The target was a PKD domain-containing protein from Bowdeniella.

Target sequence: MAKGELLIQPDQGRHTVNMPVIVATTARQHVVSGDLLGFAFHVRFTPVSHTFTYDDGSPPYVTGDPNTPYPNQRFWHEWWTIGDKTISVTTTWSGAYQVAGSAWVEVPGTLETTVSSEPQRVDEYHILLTDPDKATGGKHHDTDYDWLKGTPLDPHNQP

Starting minibinder sequence: QDVVIEDEEEVEEEMEGLDEEEREDVRSIGRMARRIARHLYRRFGLIVSLRELRRQMRRAFDLQ

Here is the predicted structure of the unmutated complex.
């Protein structure tokens, strides 16, 4: 998608308060081509800034950097409140055009496009630990094998 | 000479079925299209359809 998509980590739409969320945009320079009055016509759009918002009352974060996903992230956010949050990135674009193979001509002013996430669920970490339906989610080790492993009683050593 | 060249059209019809975020994107594209149309007129003497220019520029952002 030419106006960019959000790359959000963790990527399942669920998060924990006080833990990092990493957001990057895929918005990049691109050209659209067509014709006007029979002349070849091209418009080039170039990102000049991105504004990240996290729907938690924090100030918008304005940067020229689209970010990178984990593990090379340049910045991240931490939500301090629970609830459903919408992440948004507004990219500010400069433009230039070219007619009939002439030099590119810069256009004064900018335009903005916005991409928003699906709702992101932010919870306390202890909520997951106190779910009675999940209290039995331990992994059963094969205790008959684990402590026998490498001993003469190990069933995998029996002929 | 400061001549504004506009091909008037109903932007609301172009925004049918769009959510508010998409509508703001279309408005922003429209403002840039008007700047380009003015620039094409002043620099090259070209008079272009603003509707057609907006249509071509919306393709740049896949707003369909």
């Amino acid at each position: 998608m030419a106006k960019g998509e959000l790359l959000i980590q963790p990527d399942q739409g669920r998060h924990t308060v006080n833990m990092p969320v990493i957001v990057a945009t895929t918005a990049r320079q691109h050209v659209v081509s067509g014709d006007l009055l029979g002349f070849a016509f091209h418009v080039r759009f170039t990102p000049v800034s991105h504004t990240f918002t996290y729907d938690d009352g924090s100030p918008p974060y304005v940067t020229g950097d689209p970010n990178t996903p984990y593990p090379n992230q340049r910045f991240w956010h931490e939500w301090w409140t629970i609830g459903d949050k919408t992440i948004s990135v507004t990219t500010t674009w400069s433009g230039a055009y070219q007619v009939a193979g002439s030099a590119w001509v810069e256009v004064p002013g900018t335009l903005e496009t916005t991409v928003s996430s699906e709702p992101q669920r932010v919870d306390e970490y202890h909520i997951l630990l106190t779910d009675p339906d999940k209290a039995t989610g331990g992994k059963h080790h094969d205790t008959d094998y684990d402590w026998l492993k490498g001993t003469p009683l190990d069933p995998h050593n029996q002929p | 000479q400061d001549v504004v060249i506009e091909d008037e059209e109903e932007v609301e019809e172009e925004m049918e079925g769009l959510d508010e975020e998409e509508r703001e994107d279309v408005r922003s594209i429209g403002r840039m299209a008007r700047r380009i149309a003015r620039h094409l007129y002043r620099r090259f003497g070209l008079i272009v359809s603003l509707r057609e220019l907006r249509r071509q520029m919306r393709r740049a952002f896949d707003l369909q």

Every statement about binding is a prediction from a modelled interface, with structures and outcomes alike computed rather than measured.

The first mutant combined the binder edits F44Y, L53V and M57Q. In the starting design, F44 on helix 2 lay against target Y97, while L53 and M57 on helix 3 touched target F41 and F45, respectively. Predicted binding was reduced, and the starting design remained the parent sequence. The mutant could not be placed reliably on the target. A smaller side chain at 53 and a polar one at 57 may have weakened hydrophobic packing, but the edits were not separated.

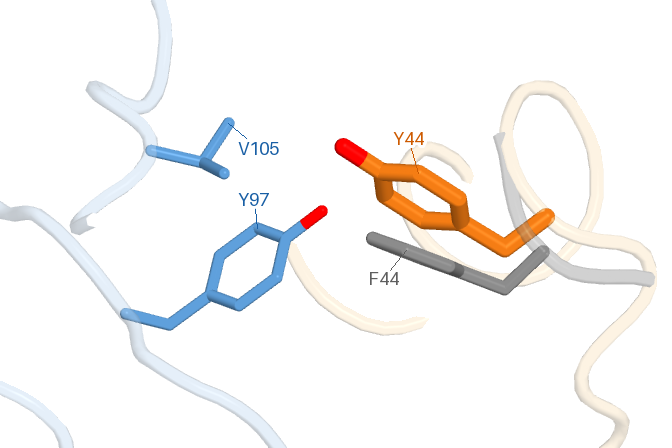
F44Y near target Y97 and V105, with the mutant laid onto the earlier pose (old side chain gray, new side chain orange, target residues blue). The close-ups each come from a single predicted structure, whose polar contacts are dashed; a bond that most other predictions lack is treated as absent in the text.

M57F replaced the helix 3 methionine that touched target F45. This mutant was more likely to bind, by the model, and became the parent sequence. F57 reached target V43 as well as F45, and binder L40 gained target F41. The rigid ring probably filled this hydrophobic patch more fully, outweighing the loss of the binder's E21 contact with target V115 and its A60 hydrogen bond to target H30.

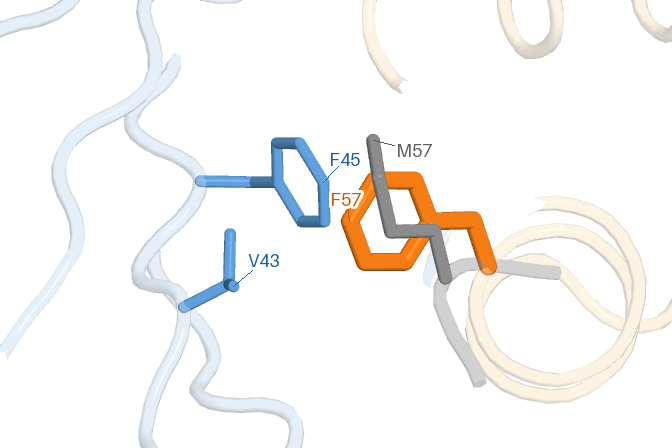
M57F beside target V43 and F45.

F61Y added a hydroxyl to the helix 3 ring that sat among target K3, H30, F45, W93, L111 and T113. The mutant was predicted to bind worse and was dropped. The binder adopted another pose, in which Y61 had no lasting contact with the target. The original pocket may have offered the hydroxyl neither room nor a partner.

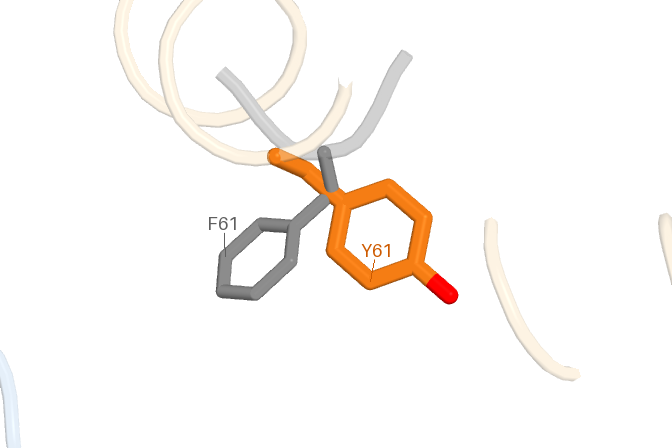
F61Y, with the old binder laid onto the new pose and no target residue close enough to draw.

On helix 2, R43M removed the charge from a residue that only grazed target Y97. Predicted binding was greatly reduced, so arginine stayed. No dependable model of the complex emerged. The marginal contact made by R43 did not explain so large an effect.

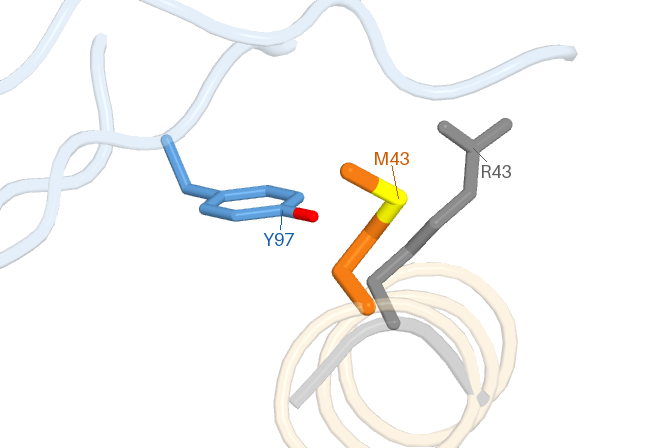
R43M next to target Y97.

Q56L changed a helix 3 glutamine that, in the parent sequence, just brushed target V32. Predicted binding was greatly improved, and the edit was carried forward with M57F. L56 lay against target V32 and F41. Binder L46 also picked up target L37, while A60 touched target F45 and recovered its backbone hydrogen bond to target H30. Leucine probably suited these nonpolar strand residues better than an amide, which is costly to remove from water.

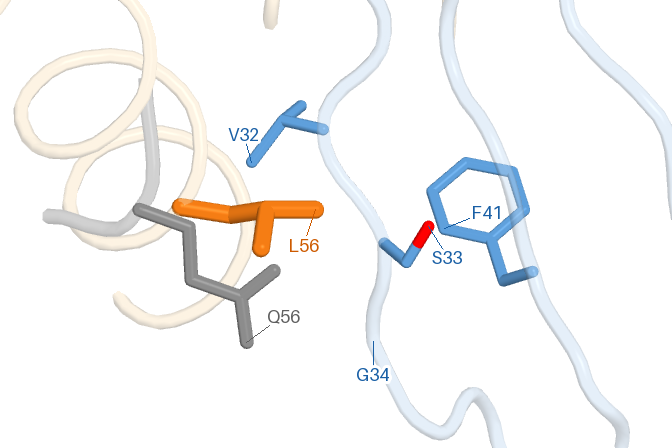
Q56L with target V32, S33, G34 and F41.

R35S, F44K and A60W were made together. On helix 2, R35 had touched target G109 and hydrogen-bonded to the backbone of T110, and F44 had rested on target Y97. On helix 3, A60 had met target V32 and F45, its backbone bonded to target H30. The model made this mutant far less likely to bind, and it was discarded. S35 bonded to the target backbone at P108, K44 kept no stable contact, and W60 spread over target V32, S33, F41 and V43, bonding to the S33 backbone instead of H30. Binder L40 lost target L36 and F41. Bulk at 60 or charge at 44 could have unsettled the fit, though neither was tested alone here.

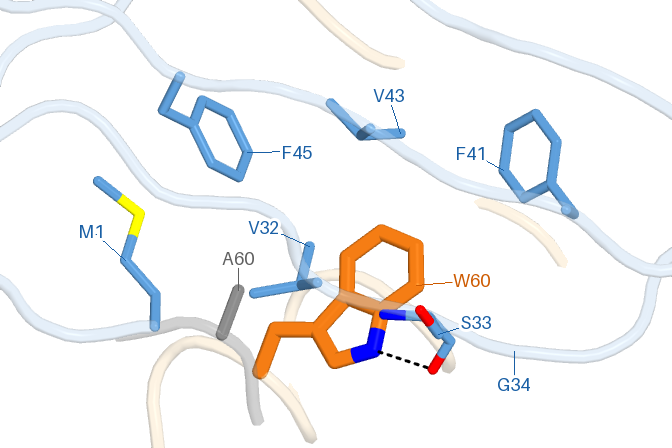
A60W among target residues including V32, S33, F41, V43 and F45.

The next mutant carried G30A, I36F and F44Y, all on helix 2. G30 had no persistent target contact, I36 touched target V107, and F44 touched target Y97. It was predicted to bind better, and all three edits entered the parent sequence. F36 covered target V43, G95, A96, Y97 and V107, whereas Y44 kept the same partner and A30 stayed off the interface. Binder M32, H39 and R59 gained target G109, V107 and V32, respectively. A ring could plausibly fill the space over target G95, and alanine may have steadied the helix, but no single edit could be credited.

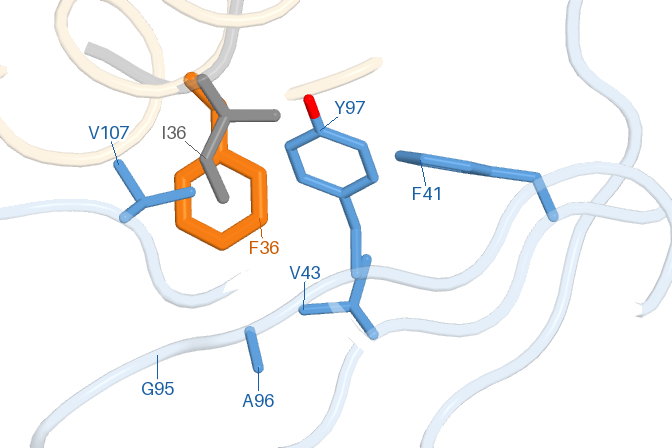
I36F with target F41, V43, G95, A96, Y97 and V107.

F36P exchanged the ring spanning target V43, G95, A96, Y97 and V107 for proline. The mutant was predicted to bind far worse, and F36 was retained. The model found no convincing bound arrangement. Proline probably both removed the broad packing surface and distorted helix 2, since it lacks the backbone NH needed for helical hydrogen bonding.

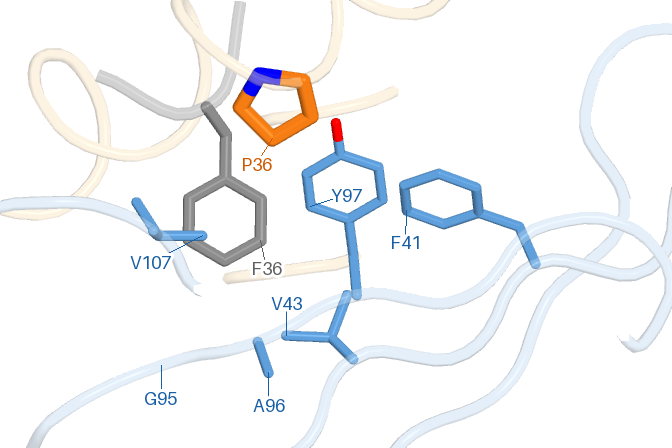
F36P with target F41, V43, G95, A96, Y97 and V107.

F61W put tryptophan in place of the binder phenylalanine surrounded by target K3, H30, F45, W93, L111 and T113. Predicted binding was sharply reduced, and the parent sequence stood. The pose changed, leaving W61 without a consistent partner. Together with F61Y, this suggested a pocket closely matched to phenylalanine.

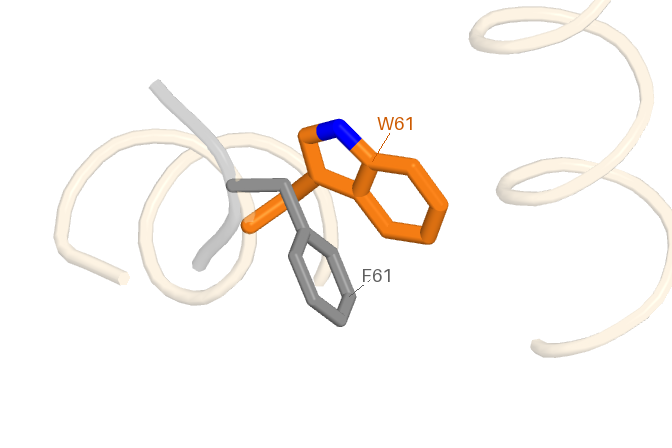
F61W, with the old binder laid onto the new pose and no target residue near enough to show.

I29Y altered a helix 2 residue that rested on target L111. By the model, the mutant was much less likely to bind, and it was set aside. Y29 made no sustained target contact, and binder D25, S28 and R59 lost their packing against target T113, E112 and V32, respectively. The larger ring may not have fitted where isoleucine had, displacing its neighbours.

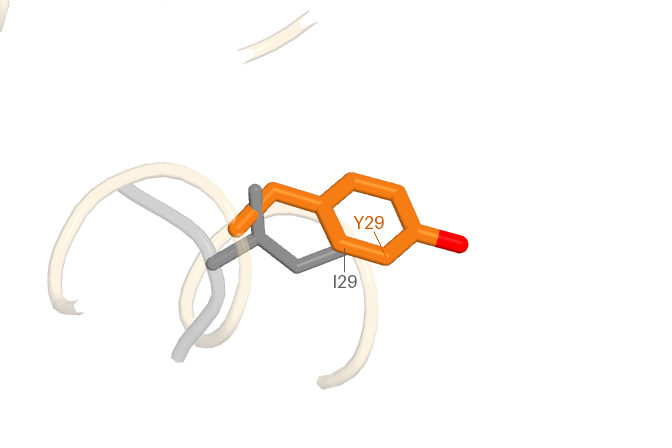
I29Y, with the old binder laid onto the new pose and no target residue within drawing range.

A60L lengthened the helix 3 side chain that met target V32 and F45, at a position whose backbone bonded to target H30. This mutant was predicted to bind much worse and was not kept. The binder sat differently, with L60 against target F39 and A100. Helix 3 probably approached the target too closely here for a large side chain, consistent with the earlier mutant containing A60W.

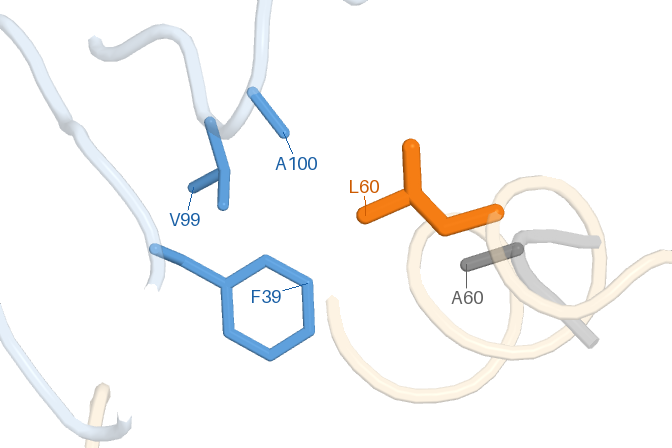
A60L near target F39, V99 and A100, with the old binder laid onto the new pose.

L56K replaced the binder leucine lying on target V32 and F41. Predicted binding was strongly reduced, and leucine remained. K56 still touched both residues, but binder R59 lost target V32 and its hydrogen bond to the S33 backbone. New contacts from binder E21 to the target S116 backbone and from L63 to target K3 evidently did not compensate. The likely cost was a charge on a nonpolar patch, in line with leucine's advantage over glutamine.

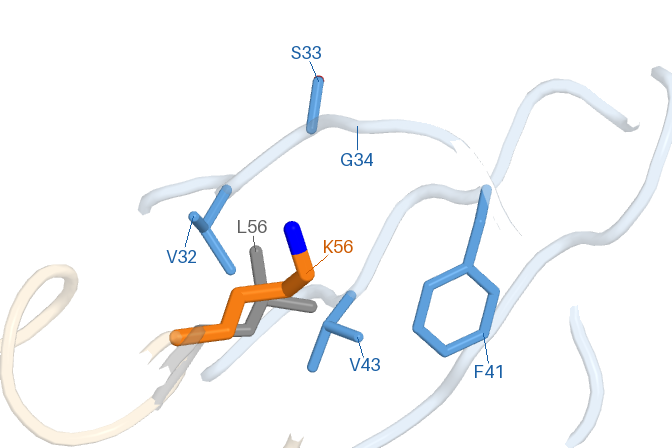
L56K with target V32, S33, G34, F41 and V43.

M32Y, R35Q and L40P were combined on helix 2. M32 had lain along target G109, T110 and L111, R35 had touched target G109, and L40 had met target L36, F41 and Y97. The combination was far less likely to bind, by the model, and was rejected. Its position on the target was uncertain. A helical proline replacing a well-packed leucine was a plausible cause, although the other edits may have contributed.

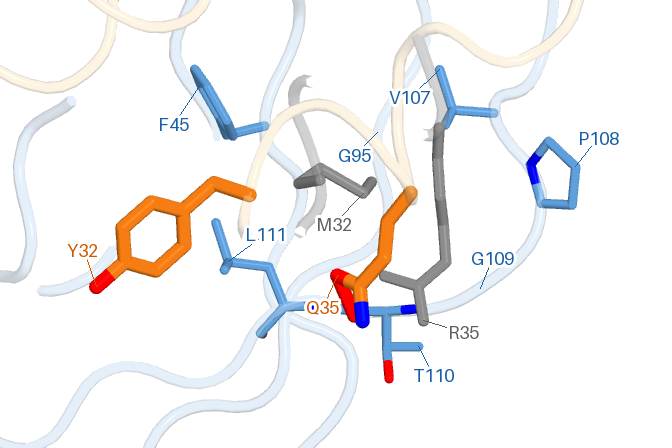
M32Y and R35Q with target F45, G95 and V107 through L111.

Another mutant joined E21D and R43P on helix 2 with F57Y on helix 3. E21 had touched target T114 and V115 and hydrogen-bonded to S116, R43 now reached target V105, and F57 covered target V43 and F45. Predicted binding was much reduced, leaving the parent sequence as it was. No trustworthy pose was obtained. Proline may have disrupted the helix, or the tyrosine hydroxyl may have been ill suited to its nonpolar surroundings, but the effects could not be separated.

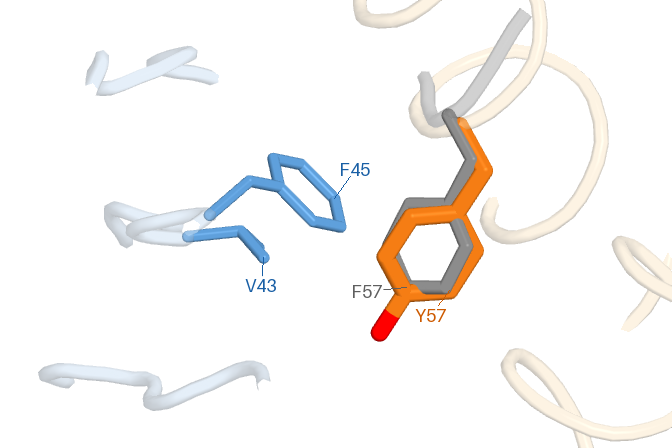
F57Y beside target V43 and F45.

Y44F restored the original binder residue at a position touching target Y97. Predicted binding was essentially unchanged, and Y44 stayed in the parent sequence. F44 made the same contact, so the hydroxyl appeared dispensable. The earlier gain from G30A, I36F and F44Y therefore probably came from one or both of the first two edits.

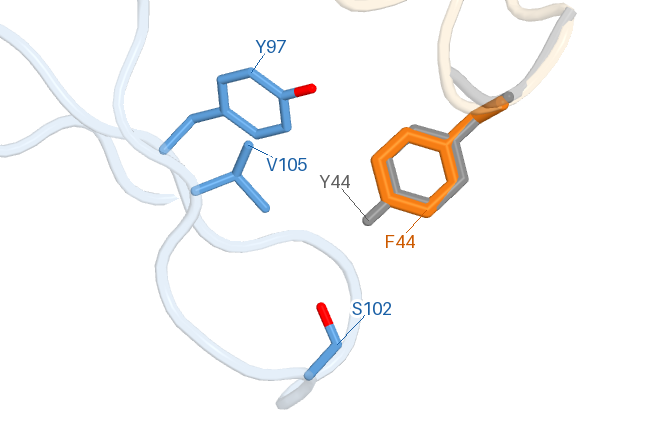
Y44F with target Y97, S102 and V105.

L46A shortened a binder loop residue that leaned on target L37. The mutant was about as likely to bind as the parent sequence, by the model, and was not adopted. A46 kept only a glancing contact with target L37, and binder S28 lost its packing against target E112. This loop contact seemed to contribute little.

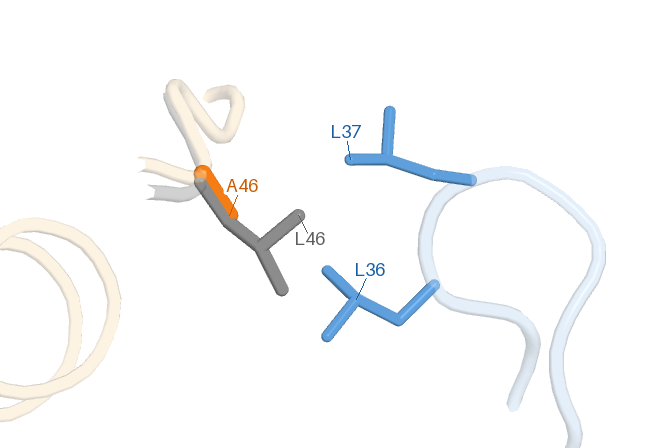
L46A near target L36 and L37.

S28L changed a helix 2 serine that touched target E112 and hydrogen-bonded to its backbone. The mutant was predicted to bind far worse, so serine was kept. L28 met target L111 instead, while binder E21 lost target T114 and its bond to S116, and D25 lost target T113. Leucine has no hydroxyl to offer the target backbone, and its bulk probably pushed this part of the helix off the strand.

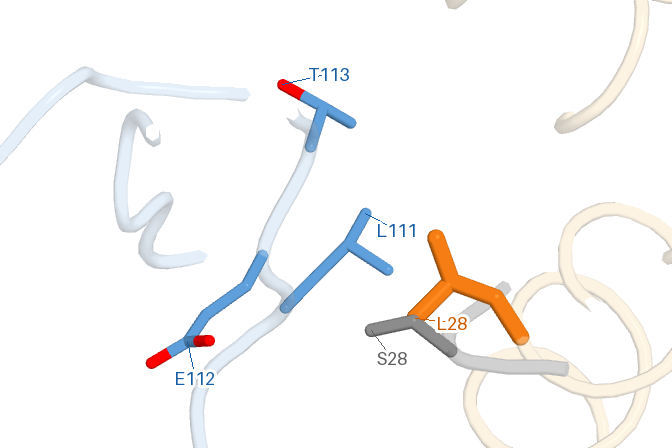
S28L alongside target L111, E112 and T113.

M32H, F36E and D62E came together in one mutant. On helix 2, M32 had contacted target G109, T110 and L111, and F36 had covered target V43, G95, A96, Y97 and V107. The loop residue D62 had bonded to the backbone of target A2. Predicted binding was greatly reduced, and none of the edits was retained. The model could not settle on a bound pose. A carboxylate on the hydrophobic patch beneath position 36 seemed the likeliest cause, though it was not isolated.

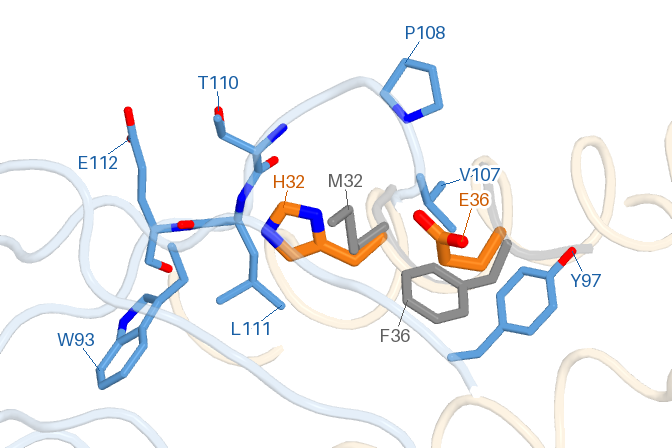
F36E and M32H near target residues including W93, Y97, V107 and L111, with the mutant laid onto the earlier pose.

E21W replaced the helix 2 glutamate that touched target T114 and V115 and hydrogen-bonded to S116. Predicted binding was about the same, and the parent sequence kept E21. W21 held on to target T114 and a hydrogen bond to S116, but not to V115. Tolerance of so different a side chain suggested a roomy position at the rim of the interface.

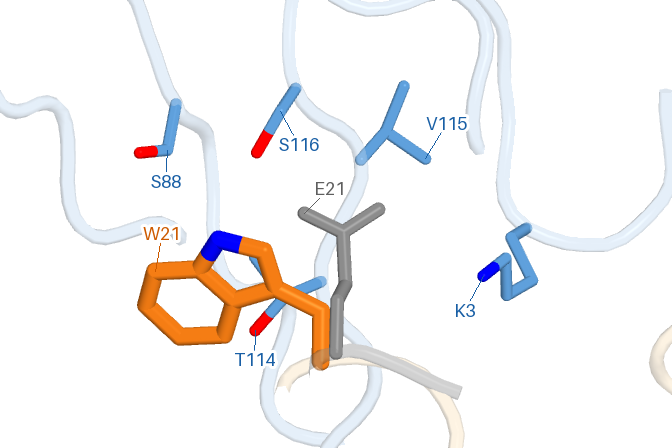
E21W with target K3, S88, T114, V115 and S116.

The best design overall carried G30A, I36F, F44Y, Q56L and M57F, and it was predicted to bind far better than the starting design, with a confidently modelled interface.

Final sequence: QDVVIEDEEEVEEEMEGLDEEEREDVRSIARMARRFARHLYRRYGLIVSLRELRRLFRRAFDLQ

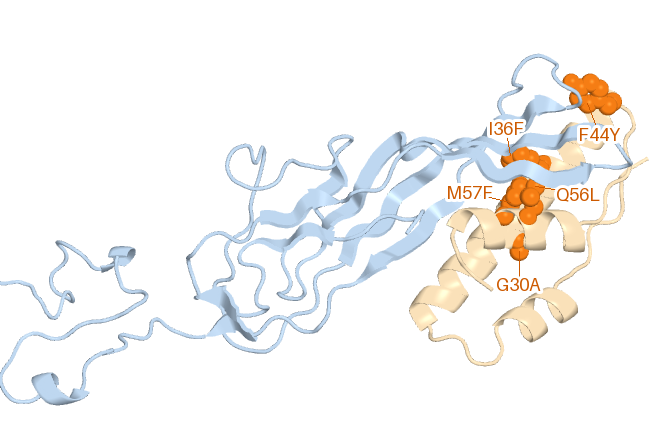
The whole final complex, with the target pale blue, the binder pale orange and side chains that differ from the start as orange spheres.

For this target, the predictions favored two binder helices presenting a closely fitted hydrophobic face. On helix 3, that meant leucine at 56 against target V32 and F41, phenylalanine at 57 over target V43 and F45, a small alanine at 60, and phenylalanine at 61 in the pocket that included target W93 and L111. On helix 2, the favored design had isoleucine at 29, phenylalanine at 36 over target G95 and its neighbours, and hydrophobic M32 and L40 on either side, although the evidence for 32 and 40 came only from contacts and combined edits.

Around that core, the predictions favored serine at 28, bonded to the target backbone, and arginine at 43, for reasons the contacts left unclear. A salt bridge from binder D25 to target K3 was present but untested. Binder positions 21, 44 and 46 were more permissive, accepting tryptophan, phenylalanine and alanine, respectively. The changes to avoid, by the model, were added bulk at 28, 29, 60 or 61, polar or charged side chains at 56 and probably at 36 and 57, and proline within helix 2.